# Nanobody design against an RND transporter from Herbaspirillum aquaticum

Target RND transporter (possibly a single domain of it): MTDGSTLVAAPQTLVANEHGGDMVQGEVLEVDRDFAKVIIKHHALVGLGMPAMTMAFSVPDTAVLDSLQAGAHIKFLAQIAPHGLAIAKIELVRD

Starting nanobody, numbered sequentially like the target: EVQLVESGGGLVQAGGSLRLSCVASGIGANVNYMAWYRQPPGNERDWVATILGDATYYADSVKGRFTVSRDNAKNTLYLQMNSLEPEDTATYYCWDILRKIWGQGTLVTVSS

Backbone model:
């Protein structure tokens, strides 16, 4: 069965996400632990054609979610998911 | 090969509305992960809006006035533009995020 929603799985073709080195810098403004989301003010998501802005990302990995707090400076790898953007990888950065 | 063709541009008075269309065609074409950009005369191409599955995102300058939608049965992406201002004058392009392909553009001119 080819699920049309797995067109998101075509994010494997988002080469930047699979090759590393294309992490994007941002600042965590808010963590919504109930809905497993974070609000990040981030630099441009060049591979996704989006400028620097503030937006919500889902965080499906609970260990990653638990490591985040408002005010944190991070590098992260965004990934397309069925309902928007998710965090695929995260790295805390000292500022 | 997937191709994108925009249409619906034209001349409109300030305060008016237009709906742009972007039809995707070709084997494997879809409009699930798309963006709209615009290029004002003599300026750089600016991001307008993005649609990723069920999620939509808008530039601050168009938020509340522009709405992105799609009709999957027609492989068509739409941009509904309301309360148009002269500053919205530009050539509007759709962009396939995964395939990295652009349409040819459709010109919107907003007169005062």
């Amino acid at each position: 069965m080819t699920d049309g929603s797995t067109l998101v799985a075509a994010p494997q073709t988002l080469v930047a996400n699979e090759h590393g080195g294309d992490m994007v810098q941002g600042e965590v403004l808010e963590v919504d632990r109930d809905f497993a989301k974070v609000i990040i003010k981030h630099h441009a998501l060049v591979g996704l054609g989006m400028p620097a802005m503030t937006m919500a990302f889902s965080v499906p990995d609970t260990a990653v979610l638990d490591s985040l707090q408002a005010g944190a400076h991070i590098k992260f790898l965004a990934q397309i998911a069925p309902h928007g953007l998710a965090i695929a990888k995260i790295e805390l950065v000292r500022d | 090969e997937v191709q994108l063709v925009e249409s619906g541009g034209g001349l409109v008075q300030a305060g008016g509305s237009l709906r742009l269309s972007c039809v995707a065609s070709g084997i494997g074409a879809n409009v699930n992960y798309m963006a709209w950009y615009r290029q004002p005369p003599g300026n750089e191409r600016d991001w307008v809006a993005t649609i990723l599955g069920d999620a939509t995102y808008y530039a601050d300058s168009v938020k509340g006035r522009f709405t992105v939608s799609r009709d999957n049965a027609k492989n068509t992406l739409y941009l509904q533009m309301n309360s148009l201002e002269p500053e919205d004058t530009a050539t509007y392009y759709c962009w396939d995020i995964l395939r990295k392909i652009w349409g040819q553009g459709t010109l919107v001119t907003v007169s005062s």

All structures and binding effects here are computed, and only experiments could confirm them.

## 1. What does Tyr33→Gln/Leu52→Tyr/Ile97→Glu do to the nanobody?

Predicted affinity falls sharply from the baseline, the starting design, and no reliable binding pose emerges. The original residues all touch hydrophobic target side chains: Tyr33 meets Ile80, Leu52 meets Leu85 and neighboring Gly84, and Ile97 meets Leu48. Polarity, bulk or charge could each upset that fit.

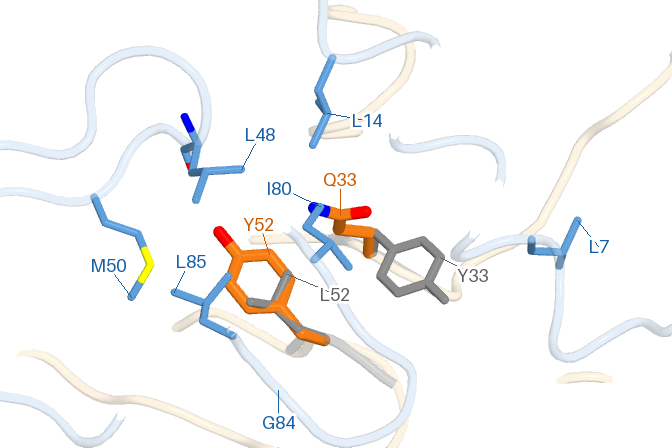
Leu52→Tyr and Tyr33→Gln overlaid on the baseline pose near Ile80 and Leu85, with old side chains gray, new ones orange and target residues blue. Here and below, any dashes link polar atoms that lie close in one sampled model; the text counts only contacts that most of the models share.

## 2. How does Asn30→Met/Tyr33→Leu/Tyr57→Leu fare?

This variant is predicted to bind much worse, and its placement is uncertain. Asn30 has no steady contact to lose, but the two tyrosines cover the target's Ile80, Met50 and Met55. Leucine may be a poor substitute for a ring at either position.

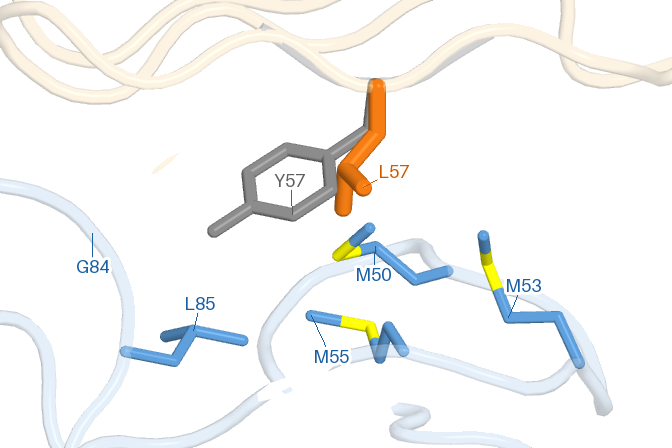
Tyr57→Leu overlaid on the baseline pose near target Met50 and Met55.

## 3. What follows from Asn30→Leu/Lys100→Asn?

The pair is predicted to be very damaging, leaving no dependable pose. In the baseline, Lys100 of the CDR3 loop hydrogen-bonds to the backbone of target Gly47. The shorter asparagine may not reach it, though Leu30 could share the blame.

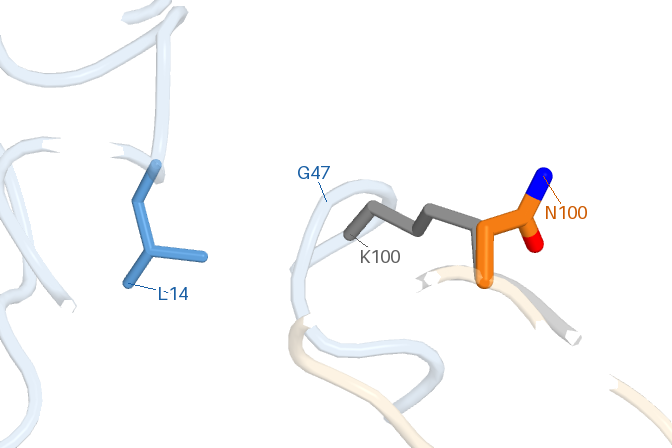
Lys100→Asn overlaid on the baseline pose near target Leu14 and Gly47.

## 4. What happens with Gly53→Asn alone?

It is predicted to be tolerated, without a gain, so the baseline stays. In CDR2, Gly53 grazes target Pro82, and asparagine only brushes Ala81 and Pro82. The pose shifts, and the nanobody's Thr50 loses contact with target Met50.

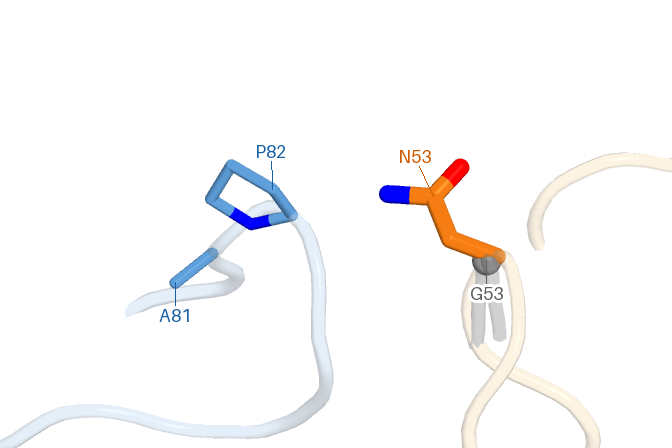
Gly53→Asn beside target Ala81 and Pro82, with the baseline overlaid on the new pose.

## 5. How does Leu52→Val/Ile97→Thr compare?

It is a poorer predicted binder. Val52 keeps the target's Gly84 and Leu85 and adds Ile80, while the nanobody's Tyr57 gains Leu85. Thr97, however, only skims target Leu48 and nearby residues. Losing isoleucine's hydrophobic contact there plausibly outweighs the gains.

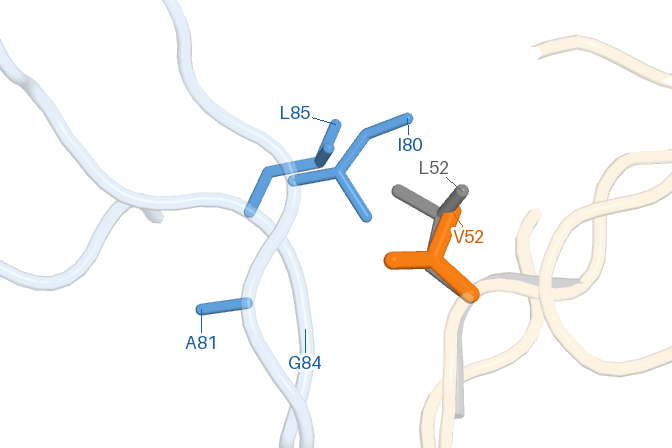
Leu52→Val near target Ile80, Gly84 and Leu85, with the baseline overlaid on the new pose.

## 6. What comes of Asn30→Arg/Tyr33→Met/Tyr57→Glu?

These mutations are predicted to impair binding severely, and the complex cannot be modelled with confidence. Glu57 puts a charge where tyrosine lay against the target's Met50 and Met55. That seems a poor match, but the two CDR1 mutations may also contribute.

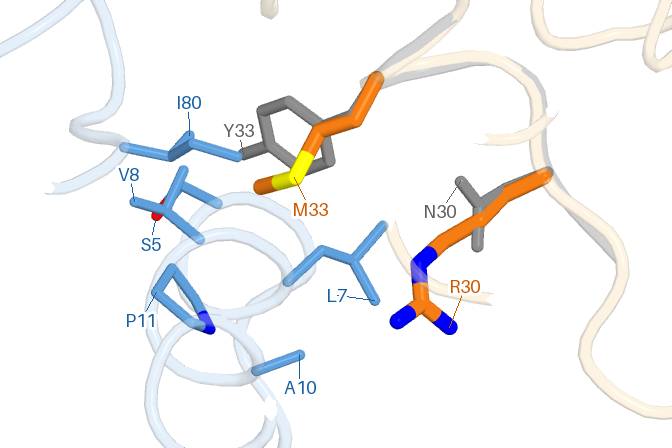
Tyr33→Met and Asn30→Arg overlaid on the baseline pose near target Leu7, Ala10 and Ile80.

## 7. Where does Leu52→Thr/Ile97→Thr/Leu98→Tyr lead?

Predicted affinity drops steeply, with no trustworthy pose. The threonines bring hydroxyl groups to positions that faced the target's Leu85 and Leu48, and burying an unpaired hydroxyl is generally costly. Leu98 only grazed target Leu7 and Ile80, so tyrosine's effect is hard to judge.

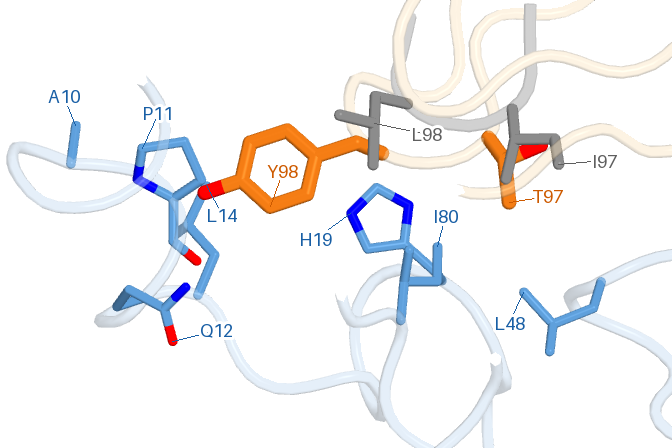
Leu98→Tyr and Ile97→Thr near target Leu14, Leu48 and Ile80.

## 8. What does Tyr57→Leu do on its own?

This single mutation makes a far poorer predicted binder. Leu57 still touches the target's Met50 and Met55, but the nanobody's framework Trp47 loses Met50. Aromatic rings pair well with methionine, so hydrophobicity alone may not suffice here. This mutation could account for much of the loss in trial 2.

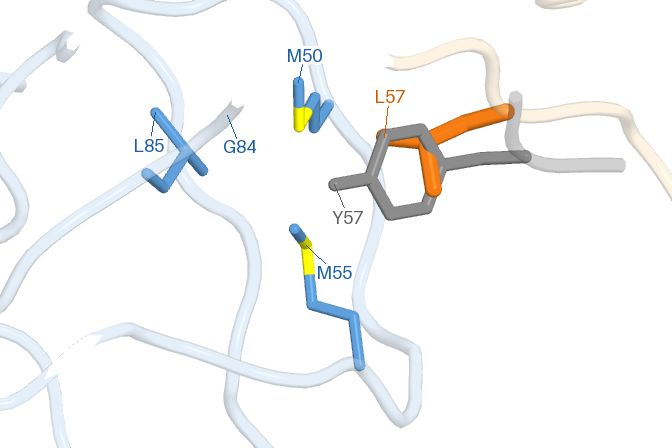
Tyr57→Leu beside target Met50 and Met55.

## 9. What is the effect of Asn30→Glu/Leu52→Trp/Lys100→Tyr?

The variant is predicted to bind far worse and finds no convincing pose. Tryptophan may be too large for Leu52's place against the target's Gly84 and Leu85. The lysine that bonded to target Gly47 is also gone, so the cause remains open.

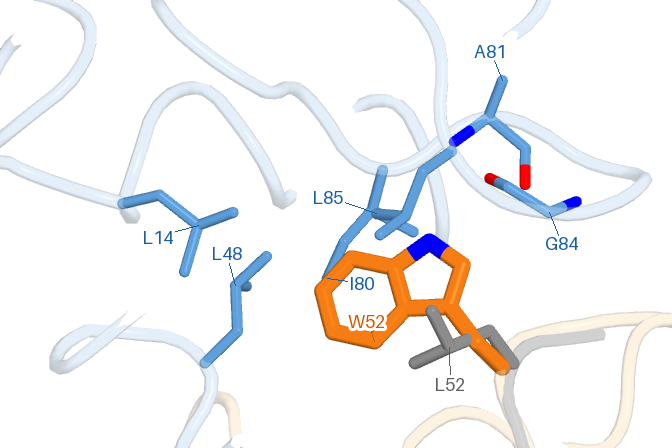
Leu52→Trp overlaid on the baseline pose near target Ile80, Gly84 and Leu85.

## 10. How does Gly53→Thr/Ala55→Leu turn out?

The pair is predicted to be highly damaging. Leu55 presses against the target's His83 and Gly84, which alanine only brushed, while Thr53 stays at the fringe of Pro82. Between them, the nanobody's Asp54 loses its hydrogen bond to His83. The added bulk may disturb how the two loops meet.

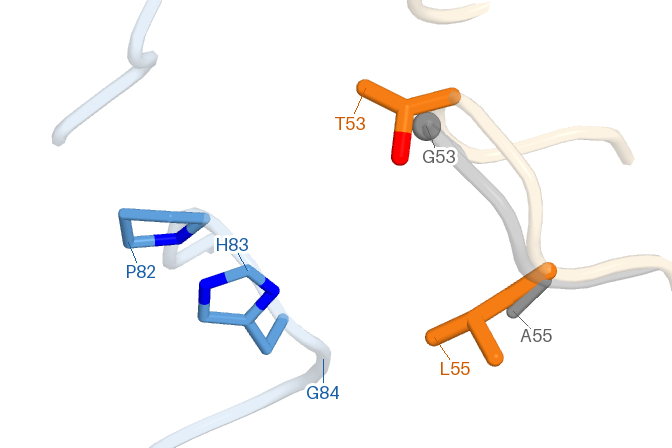
Ala55→Leu and Gly53→Thr near target Pro82, His83 and Gly84, with the baseline overlaid on the new pose.

## 11. What about Asn30→Ser/Lys100→Leu?

Predicted affinity falls a long way, and the pose is unreliable. A leucine side chain cannot hydrogen-bond to target Gly47. Since serine is a mild change at a position without steady contacts, suspicion rests on losing Lys100, though that mutation is not isolated.

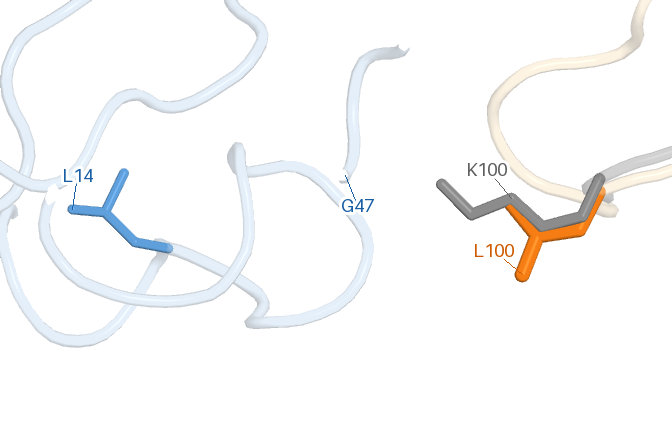
Lys100→Leu near target Leu14 and Gly47.

## 12. What changes with Tyr57→Trp?

Predicted binding is about the same, and the baseline is kept. Tryptophan retains the target's Met50 and Met55 and extends to Gly84 and Leu85. Set beside the leucine result, this suggests that the position needs an aromatic ring but gains little from a larger one.

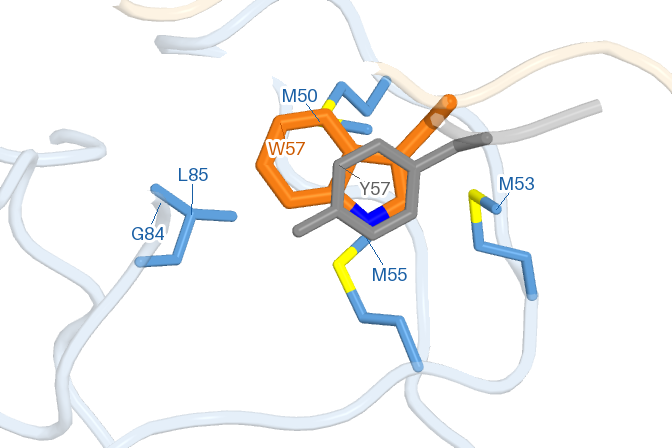
Tyr57→Trp among target Met50, Met55, Gly84 and Leu85.

## 13. How does Asn30→Trp/Tyr33→Ile/Asp54→His perform?

It is predicted to bind worse. Trp30 reaches target Ala10 and Ile33 keeps Ile80, but His54 loses both the backbone hydrogen bond to Pro82 and the bond to His83. The nanobody's Thr50 also leaves target Met50. The looser hold on the target's loop is a plausible cause.

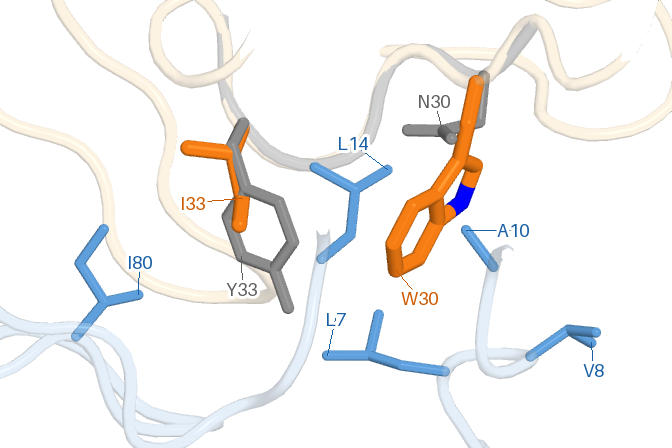
Tyr33→Ile and Asn30→Trp near target Ala10 and Ile80, with the baseline overlaid on the new pose.

## 14. What results from Tyr33→Trp/Gly53→Asp?

The pair is predicted to be tolerated and no more, so it is not kept. Trp33 holds target Ile80 and adds Gln12, while Asp53 only skims Ala81 and Pro82. The nanobody's Leu52 gains Ile80 and its Tyr57 gains Leu85, but its Thr50 loses Met50. These effects may cancel.

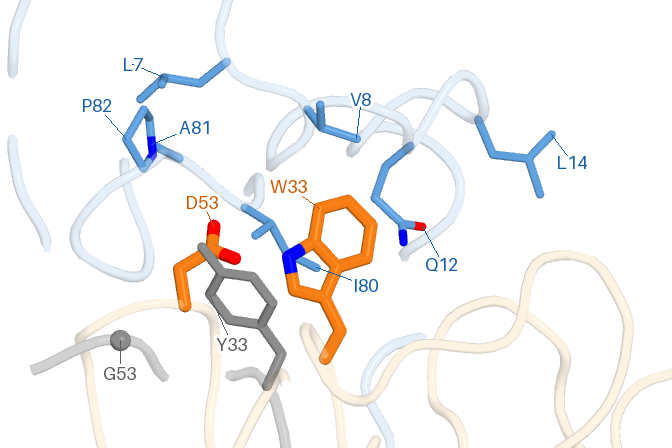
Tyr33→Trp and Gly53→Asp near target Gln12, Ile80, Ala81 and Pro82.

## 15. What difference does Leu52→Ile make?

It is predicted to improve binding and becomes the baseline. Isoleucine touches the same target residues, Gly84 and Leu85, but the nanobody's Asp54 now rests against His83 and its Tyr57 against Leu85. Branching nearer the backbone may seat CDR2 more snugly without changing size or polarity.

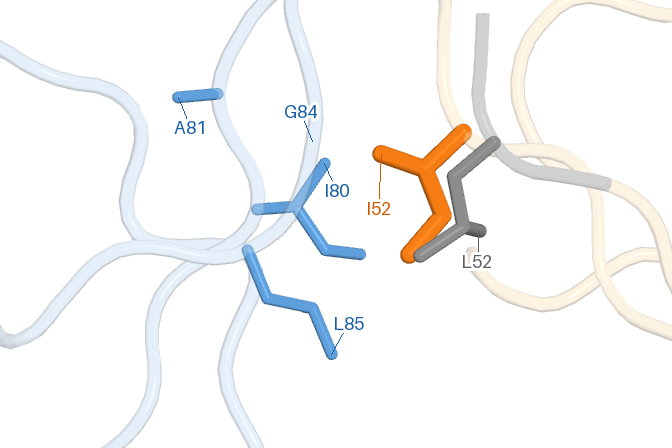
Leu52→Ile near target Ile80, Gly84 and Leu85.

## 16. What does Gly53→Asn/Ala55→Gly do to the Ile52 baseline?

Predicted affinity rises, and both mutations are carried forward. Asn53 hydrogen-bonds to the backbone of target Ala81 and lies against Pro82. Gly55, like alanine, only brushes His83 and Gly84, while the nanobody's Tyr57 gains Gly84. Asn53 alone was neutral in trial 4, so Ile52, the flexible Gly55 or both may help it into position.

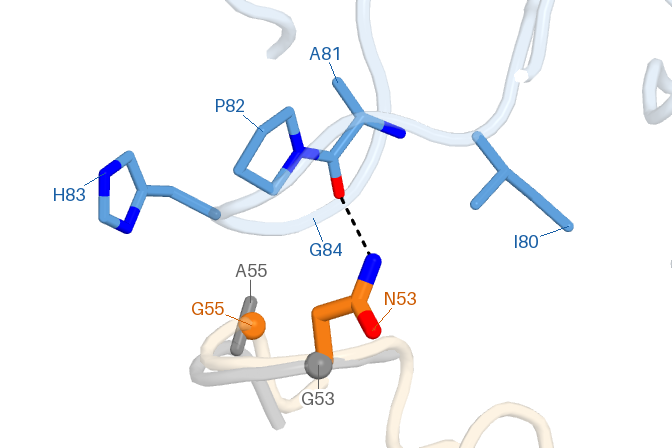
Gly53→Asn and Ala55→Gly along target Ala81, Pro82, His83 and Gly84.

## 17. How does Tyr33→His/Asp54→Met/Ile97→Val affect this baseline?

The result is a better predicted binder, and all three mutations are kept. His33 retains target Ile80, and Val97 retains Leu48. Met54 gives up the hydrogen bond to His83 but still lies against it and keeps the backbone bond to Pro82. The nanobody's Tyr57 loses Gly84. These contacts do not explain the gain, and no single mutation can be credited.

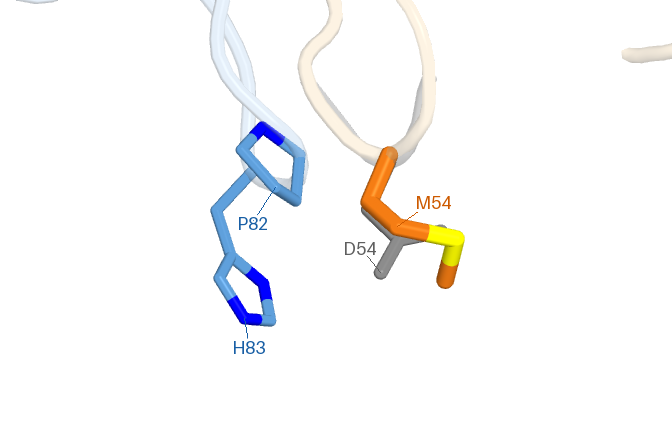
Asp54→Met beside target Pro82 and His83.

## The resulting design

The best design overall carries Tyr33→His/Leu52→Ile/Gly53→Asn/Asp54→Met/Ala55→Gly/Ile97→Val. It is predicted to bind far better than the start, through a confidently modelled interface.

Final sequence: EVQLVESGGGLVQAGGSLRLSCVASGIGANVNHMAWYRQPPGNERDWVATIINMGTYYADSVKGRFTVSRDNAKNTLYLQMNSLEPEDTATYYCWDVLRKIWGQGTLVTVSS

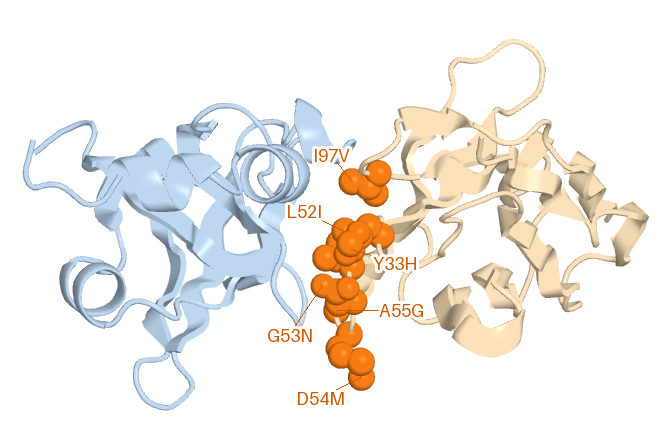
The whole final complex, with the target pale blue, the nanobody pale orange and side chains that differ from the start as orange spheres.

## What this target wants

The predictions favor a binder that covers the target's hydrophobic side chains and hydrogen-bonds to the backbone beside them. Aromatic residues suit the methionines: the nanobody's Trp47 covers the target's Met50, Pro51 and Met53, and its Tyr57 covers Met50 and Met55. Against the target's Ile80 and Leu85, isoleucine is favored at position 52, while Ile80 also accepts tyrosine, tryptophan or histidine at 33. Target Leu48 is best met by Trp95 and isoleucine or valine at 97.

The modelled backbone bonds run from the nanobody's Tyr37 to Gly49, Lys100 to Gly47, Asn53 to Ala81, residue 54 to Pro82 and Tyr57 to Leu85. Position 55 appears best kept small.

The clearest mutation to avoid is leucine at 57. Less certainly, since they came only in combinations, the predictions disfavor replacing Lys100, polar residues at 97, large rings at 52 and bulk at 55. Extra contacts alone are a poor guide, as several variants gain them with no rise in predicted affinity.